Minibinder design against a Robiginitalea DUF2520 domain-containing protein

Target, the DUF2520 domain-containing protein from Robiginitalea: MIRILLIGSGNLAYRLSGALEQSKGVRLVGLRARDPEKLSGFPGAAPRSGLDEPAPDADICLLAVADRAIGDVAAGLKGSPALVVHCSGAQPLATLKGTSRHGVFYPLQTFSRDREVSLAGIPVLTEAGRPEDLALLNKLANAMGCSPQPANSDKRLALHLAAVFVNNFTNHMVYLGESVASGSGLDKDLLRPLLRETLAKLESLGPREAQTGPARRGDTATLAKHRELLRGKPAAAIYDQITESIISTYETEL

Starting binder: MTYREQADIYKRMMKRVARALKEAKAAGGPEAPERIARLRTMLLELNDIHGELLEDAEIEERRARQ

In silico complex, binder last:
Amino acid sequence: MIRILLIGSGNLAYRLSGALEQSKGVRLVGLRARDPEKLSGFPGAAPRSGLDEPAPDADICLLAVADRAIGDVAAGLKGSPALVVHCSGAQPLATLKGTSRHGVFYPLQTFSRDREVSLAGIPVLTEAGRPEDLALLNKLANAMGCSPQPANSDKRLALHLAAVFVNNFTNHMVYLGESVASGSGLDKDLLRPLLRETLAKLESLGPREAQTGPARRGDTATLAKHRELLRGKPAAAIYDQITESIISTYETEL
Amino acid sequence: MTYREQADIYKRMMKRVARALKEAKAAGGPEAPERIARLRTMLLELNDIHGELLEDAEIEERRARQ
């Protein structure tokens, strides 16, 4: 039985609490947040408390907090016999170096309160200062139905950067496309079937094979027309830089 | 991003297309005439865009000096 103290009140903390409640061989022994009122909607019967109260005995203290808060929360756990673990893709293991036992438990997924996402099969990047602590984190990931992927801080940061391109930048491109449509008086929802097909092609063909558009086919007349529509707008610079990247990638096939 | 910086993006695109054109001429083959014509057209059109950006850059820079 792995005893978990969960600290955090955001989207990740919420989804971890639900997954931990459903996991065999794992018990959530406490939920903590700076503002405990934010924990009222979390599942299960584990005691809710603030950060200044005595902590229950736990095997793992799981810090599902914003990157900027990791250091301060961990400082309050100095001297704890528990494995102190953060969930950041970007923060090194060394951020926790003031604790006796420390690790990282980074689920590779986007989380929200409004959309349930299963953790089943999701990669979890694990890291720890000691082999037995790494084994404990991998055991936790397996108990949650996840896929543990041991990785050091450098590799985890590289994967986090990859995830920013795949998730966050893709979202921003959709936002820019919808802005162009709306700015011309068009219904942005007209783009939804195209977005679905774009993602389906990426899965079946991969991004190099799936690439289309005027840059890919050398259609510079269309590039000029698009550029004129974007004149004076911040998106023009983004359009030009992405166009250059595509032309560079396919230079020998133009 | 300034208009001069945007013009630099198009200059780099032109350099890549010019390299592809040199390679197409060297490789030859039955598809080479059509590819060469296409790459030449791309260069001309990119050069027009680059020129427009340089004109915008000059206007922008002149106003900043006043």

All structures and outcomes here came from computational prediction, and none was measured in an assay.

The first step changed binder arginine 12 to phenylalanine, glutamate 23 to histidine and threonine 41 to proline. Relative to the starting design, the first reference, these replacements made the predicted interaction weaker. Neither design had a reliable pose, so contacts could not explain the difference, although proline within the second helix may have disturbed its backbone.

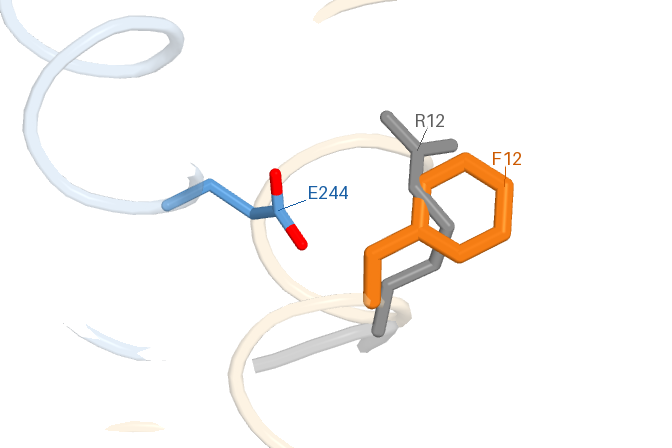
Arginine 12 to phenylalanine near target Glu244, with the old side chain gray, the new one orange and target residues blue. Only one of the repeated predictions is pictured each time, with dashes for its possible hydrogen bonds; some don't hold up in repeat predictions, and the text doesn't count them.

The next step changed isoleucine 9 to threonine, tyrosine 10 to histidine and methionine 13 to phenylalanine, all in the first helix. Predicted binding dropped. The binder's placement remained uncertain, so no contact could be blamed, and the starting design stayed the reference.

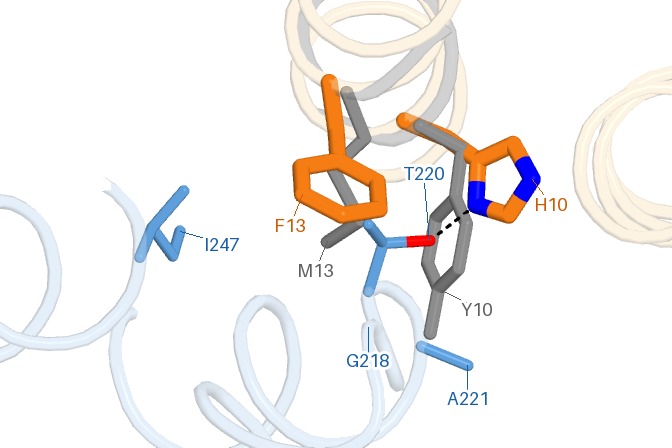
Methionine 13 to phenylalanine and tyrosine 10 to histidine, with the old binder laid onto the new pose, near target Gly218, Thr220, Ala221 and Ile247.

Arginine 12 to alanine, glutamate 23 to glutamine and methionine 42 to isoleucine came next. Of the reference and this variant, the better predicted binder was the reference. Again there was no dependable pose to explain the result.

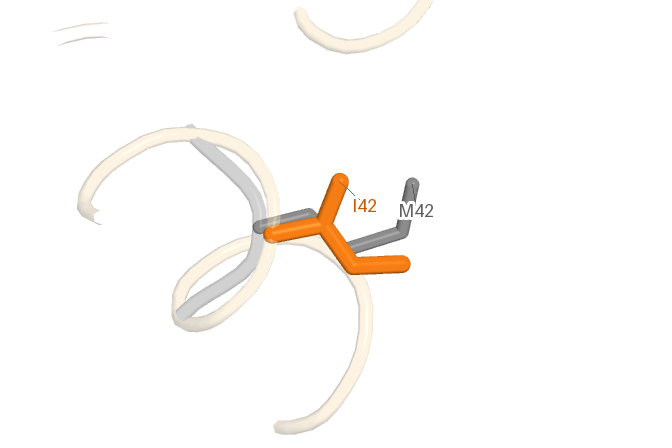
Methionine 42 to isoleucine, with the old binder laid onto the new pose and no target residue close enough to draw.

Glutamate 45 to aspartate, in the second helix, was then tried alone. The variant was predicted to bind more avidly and became the reference. The binder now had a well-defined pose, in which Asp45 lay against target Thr220 and hydrogen-bonded to both that residue and the backbone of Ala221. Aspartate keeps the charge of glutamate but is one carbon shorter, which probably put its oxygens at a suitable distance from these donors.

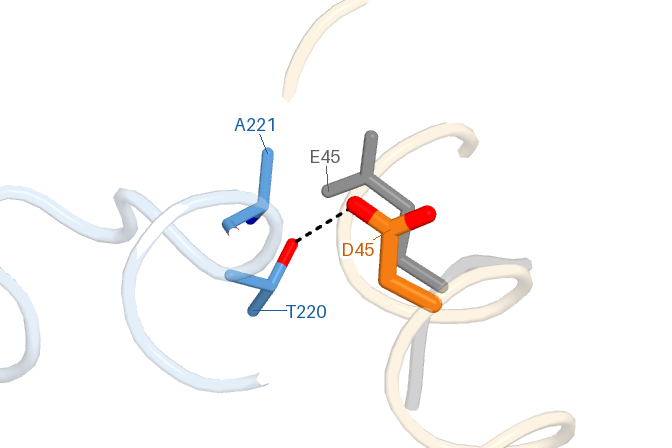
Glutamate 45 to aspartate beside target Thr220 and Ala221.

The following step changed glutamine 6 to arginine, arginine 35 to leucine and leucine 53 to tyrosine. These made the predicted interaction much weaker, and the pose became uncertain. In the reference, binder Gln6 had hydrogen-bonded to target Arg227 and rested on Ala237, Arg35 had bonded to the backbone of target Leu254, and Leu53 had leaned on Arg227. Charge repulsion at 6, a lost donor at 35 and crowding at 53 were all plausible causes.

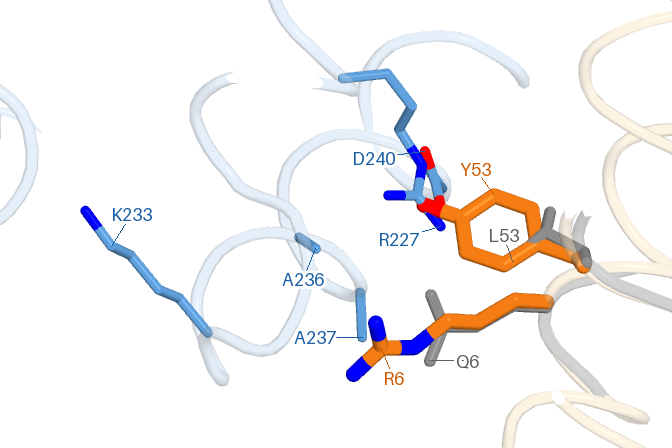
Glutamine 6 to arginine and leucine 53 to tyrosine, laid onto the reference pose, near target Arg227, Ala237 and Asp240.

With tyrosine 10 to aspartate, aspartate 45 to tyrosine and glutamate 52 to aspartate, predicted binding dropped sharply and no reliable pose remained. Binder Tyr10 had lain against target Arg227 and Asp240 and hydrogen-bonded to the latter, so aspartate there would have set one acid beside another. A large ring at 45 was unlikely to reproduce the short-range bonds to target Thr220 and Ala221. Binder Glu52 had made no lasting contact.

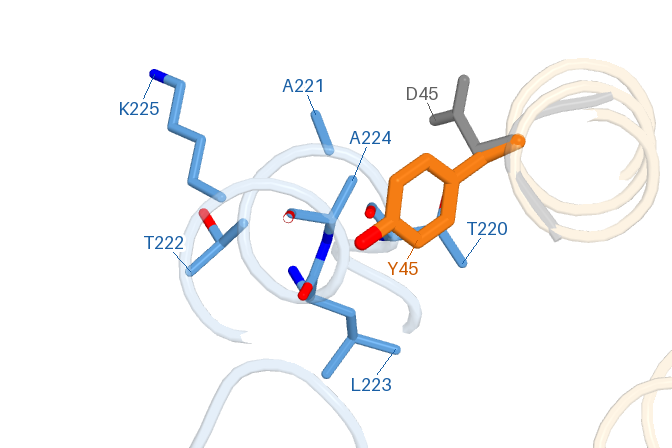
Aspartate 45 to tyrosine, laid onto the reference pose, near target Thr220, Ala221 and Ala224.

Methionine 13 to alanine was a single replacement. Of the two designs, the reference was by far the better predicted binder. Binder Met13 had nestled against target Thr243, Glu244 and Ile247, whereas the variant could not be placed with confidence. A methyl group presumably fell short of this patch, suggesting that the long nonpolar side chain was a main support of the interface.

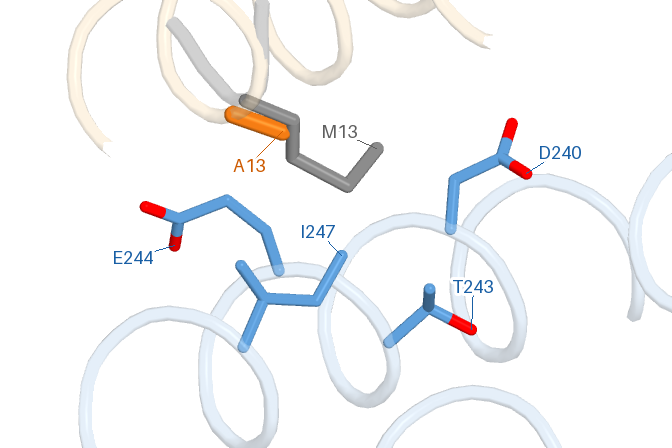
Methionine 13 to alanine beside target Asp240, Thr243, Glu244 and Ile247.

A variant combining arginine 35 to lysine, aspartate 45 to asparagine and leucine 46 to phenylalanine was expected to bind about as well as the reference, and was not kept. Binder Lys35 only grazed target Leu254, and Asn45 held the hydrogen bond to Thr220 but lost the one to Ala221. Phe46 reached beyond target Thr220 to Leu223 and Ile247.

Elsewhere, binder Ala20 came to rest on target Leu254, and Glu52 paired with Arg231. Binder Gln6 lost its bond to target Arg227, Arg12 its packing on Glu244, and Met13 its contact with Ile247. The gains and losses appeared to cancel.

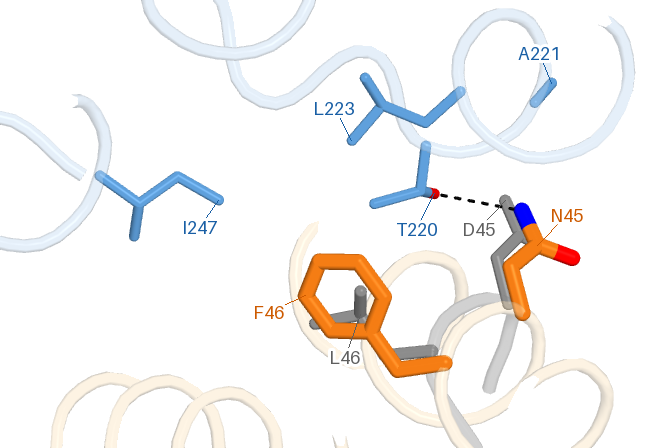
Aspartate 45 to asparagine and leucine 46 to phenylalanine near target Thr220, Ala221, Leu223 and Ile247.

Methionine 1 to phenylalanine, methionine 13 to lysine and arginine 38 to tyrosine together made the predicted interaction far weaker, leaving no trustworthy pose. Binder Met1 had covered target Ala237 and Gln241, while Arg38 had only brushed Arg217 and Leu254. Lysine at 13 offered length but would have brought a charge up to target Ile247. That fitted a need for nonpolar packing there, though the other replacements may have contributed.

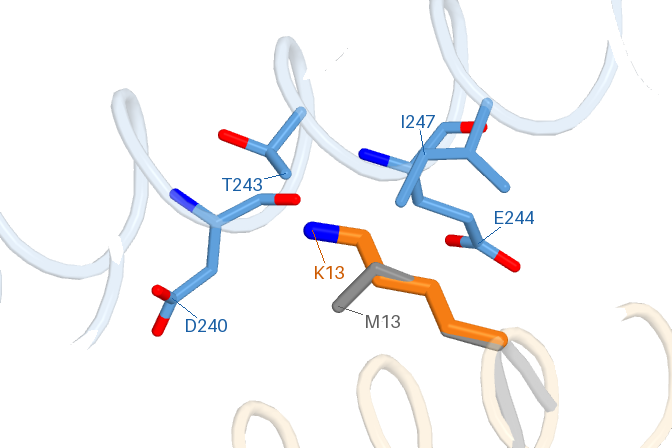
Methionine 13 to lysine, laid onto the reference pose, near target Thr243, Glu244 and Ile247.

With isoleucine 9 to methionine alone, predicted binding dropped. Binder Ile9 had sat against target Asp240 and Glu244, and the variant's placement was uncertain. Both side chains are nonpolar, so the compact, branched shape of isoleucine probably mattered as well.

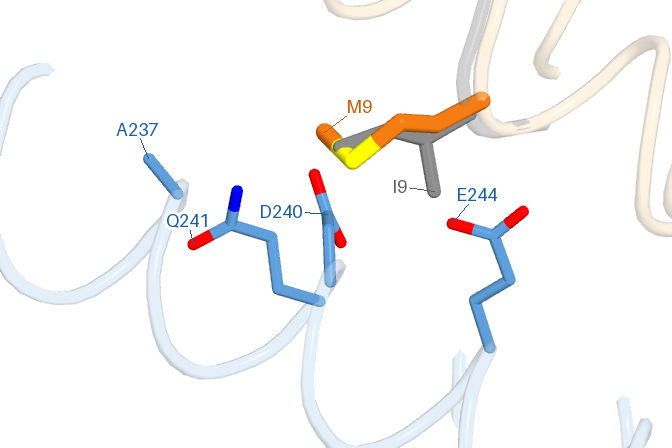
Isoleucine 9 to methionine near target Ala237, Asp240, Gln241 and Glu244.

The next step changed alanine 20 to glutamine, glutamate 52 to glutamine and leucine 53 to isoleucine. The variant was the better predicted binder and became the reference. Where binder Ala20 had scarcely reached target Glu251, Gln20 lay against it and formed a hydrogen bond, as suits an amide facing a carboxylate. Gln52 lightly touched target Glu228 and Arg231, and Ile53 kept the packing on Arg227. Binder Ile9 also gained contact with target Gln241, and Ile49 with Leu223. No replacement could be credited separately.

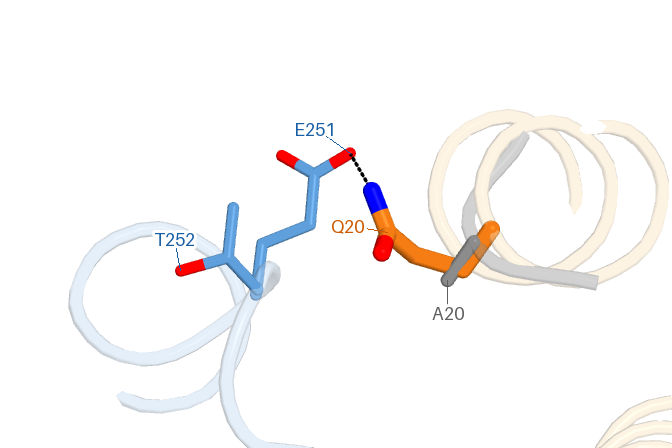
Alanine 20 to glutamine beside target Glu251 and Thr252.

A variant with arginine 35 to leucine, methionine 42 to phenylalanine and isoleucine 53 to tyrosine was predicted to bind far less avidly, and had no settled pose. Binder Met42 had fitted among target Gly218, Thr220 and Leu254, where a rigid ring may have been too bulky. However, Arg35, here just touching target Thr252 and Leu254, and Ile53, resting on Arg227, had received the same replacements as in an earlier large loss, so the cause stayed open.

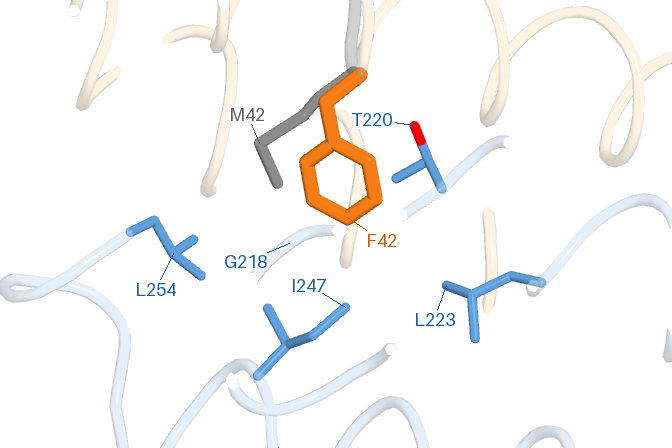
Methionine 42 to phenylalanine, laid onto the reference pose, near target Gly218, Thr220 and Leu254.

Glutamate 23 to arginine, in the first helix, made the predicted interaction stronger and was carried forward. Binder Glu23 had no lasting contact and Arg23 only skimmed target Thr252, while distant Asp56 gained packing on target Arg231. These contacts explained little. The charge reversal may have suited the acidic end of the target, around Glu251 and Glu253.

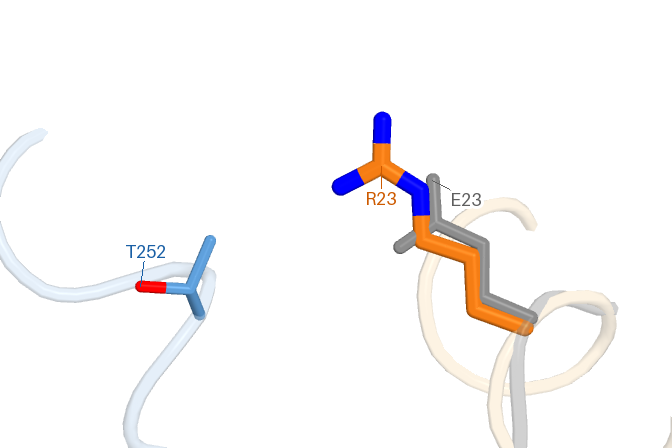
Glutamate 23 to arginine near target Thr252.

With arginine 16 to lysine, arginine 38 to lysine and leucine 44 to arginine, predicted binding rose, and this variant became the reference. Binder Arg16 had hydrogen-bonded to target Ser248 and formed a salt bridge with Glu251. Lys16 still lay against both but bridged to Glu244 instead. Lys38 exchanged a glancing contact with target Leu254 for a hydrogen bond to the Arg217 backbone, a natural partner for an amino group. Position 44 stayed clear of the target. The new bond may have helped, but the replacements were not tried separately.

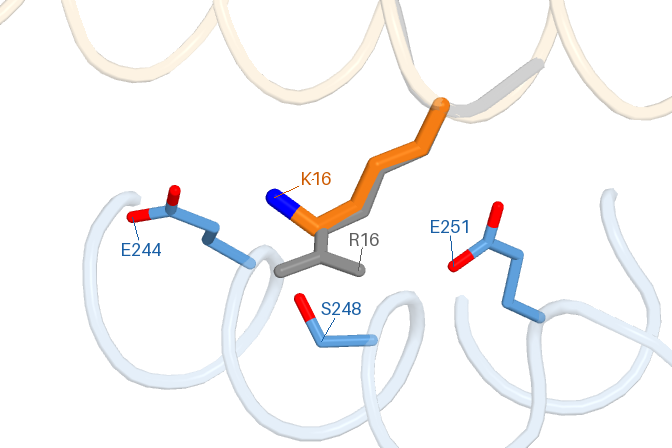
Arginine 16 to lysine beside target Glu244, Ser248 and Glu251.

Glutamate 31 to aspartate followed, in the second helix. Neither design was predicted to be the better binder, so the reference stood. Neither side chain made a lasting contact and the charge was unchanged, which probably explained the indifference.

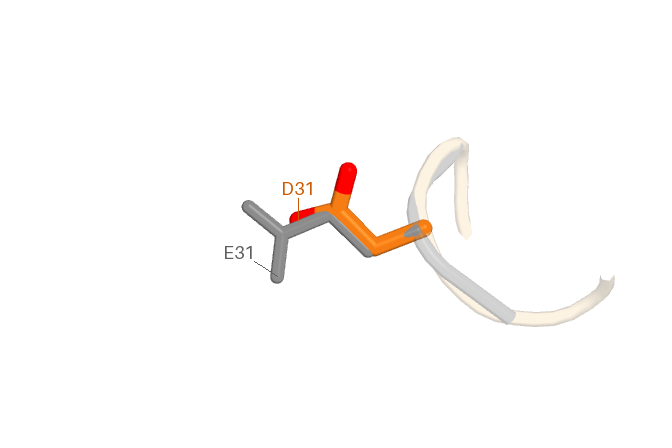
Glutamate 31 to aspartate, with no target residue close enough to draw.

A variant with arginine 35 to glutamine, isoleucine 53 to leucine and glutamate 55 to leucine was expected to bind less avidly. Binder Gln35 preserved the hydrogen bond to the backbone of target Leu254. However, Leu53 made only faint contact with target Arg227, where isoleucine had packed, and Leu55 lost the salt bridge to Arg231. Either loss could have contributed.

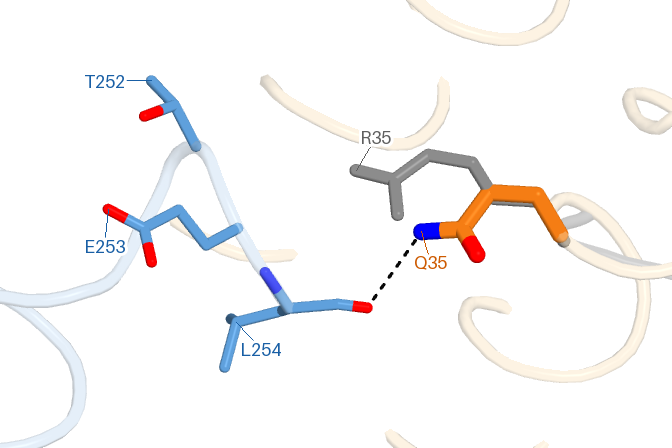
Arginine 35 to glutamine near target Thr252, Glu253 and Leu254.

Isoleucine 9 to phenylalanine, valine 17 to leucine and isoleucine 53 to methionine made the predicted interaction much weaker, and the pose could no longer be trusted. Binder Ile9 had fitted against target Asp240, Gln241 and Glu244, Val17 had brushed Leu254, and Ile53 had rested on Arg227. A ring at 9 may have been the wrong shape, in keeping with the methionine result there, but its effect was not isolated.

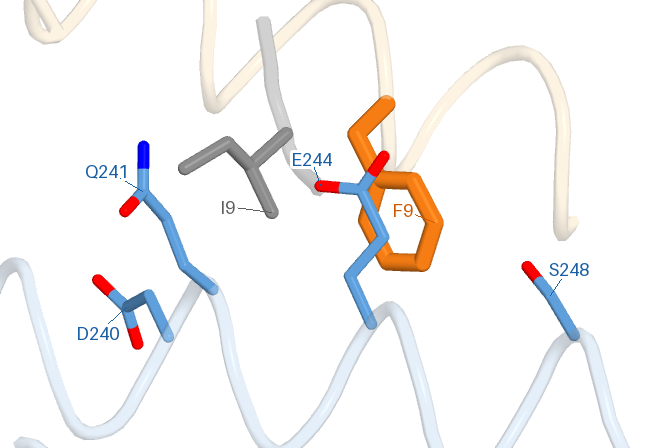
Isoleucine 9 to phenylalanine near target Asp240, Gln241, Glu244 and Ser248.

With aspartate 56 to leucine alone, predicted binding dropped steeply. Binder Asp56 had lain against target Arg231 and formed a salt bridge with it, whereas Leu56 hardly reached it. Neighboring Glu55 also lost its bridge to Arg231. The two acids seemed to hold this arginine jointly, so removing one charge cost both pairings.

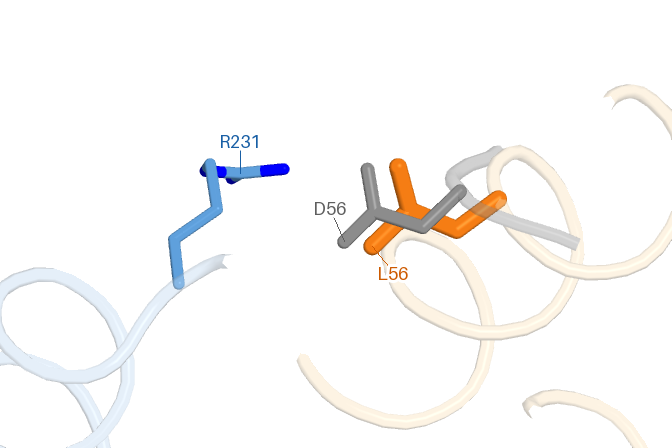
Aspartate 56 to leucine beside target Arg231.

The best design was the reference carrying Lys16, Gln20, Arg23, Lys38, Arg44, Asp45, Gln52 and Ile53. It had a confidently modelled interface and was predicted to bind far better than the start.

Final binder: MTYREQADIYKRMMKKVARQLKRAKAAGGPEAPERIAKLRTMLRDLNDIHGQILEDAEIEERRARQ

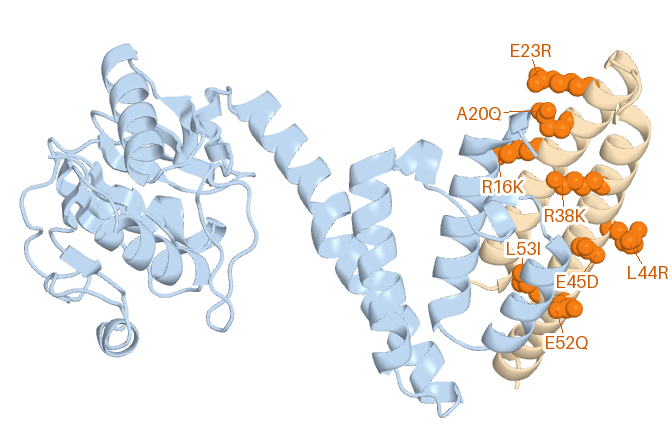
The final complex, with the target pale blue, the binder pale orange and side chains that differ from the start as orange spheres.

The predictions favored a binder that laid two helices against the target's C-terminal region. Single replacements gave the clearest evidence: a short acid at binder position 45 for target Thr220 and Ala221, methionine at 13 for Thr243, Glu244 and Ile247, branched isoleucine at 9 for Asp240, Gln241 and Glu244, and aspartate at 56, alongside Glu55, for Arg231. Arginine was also preferred to glutamate at 23.

The final model further suggested basic or amide side chains at binder positions 12, 16, 19 and 20 for target Glu244 and Glu251, and hydrogen-bond donors at 35 and 38 for the target backbone. Binder Gln6 and Tyr10 bonded to target Arg227 and Asp240 respectively, while Met42, Leu46, Ile49 and Ile53 supplied nonpolar packing. The predictions argued against trimming Met13, swapping Ile9 for methionine or making position 56 nonpolar. Aromatic rings at 9, 42, 45 and 53, a charge at 13 and leucine at 35 also fared poorly, though only in combination with other replacements.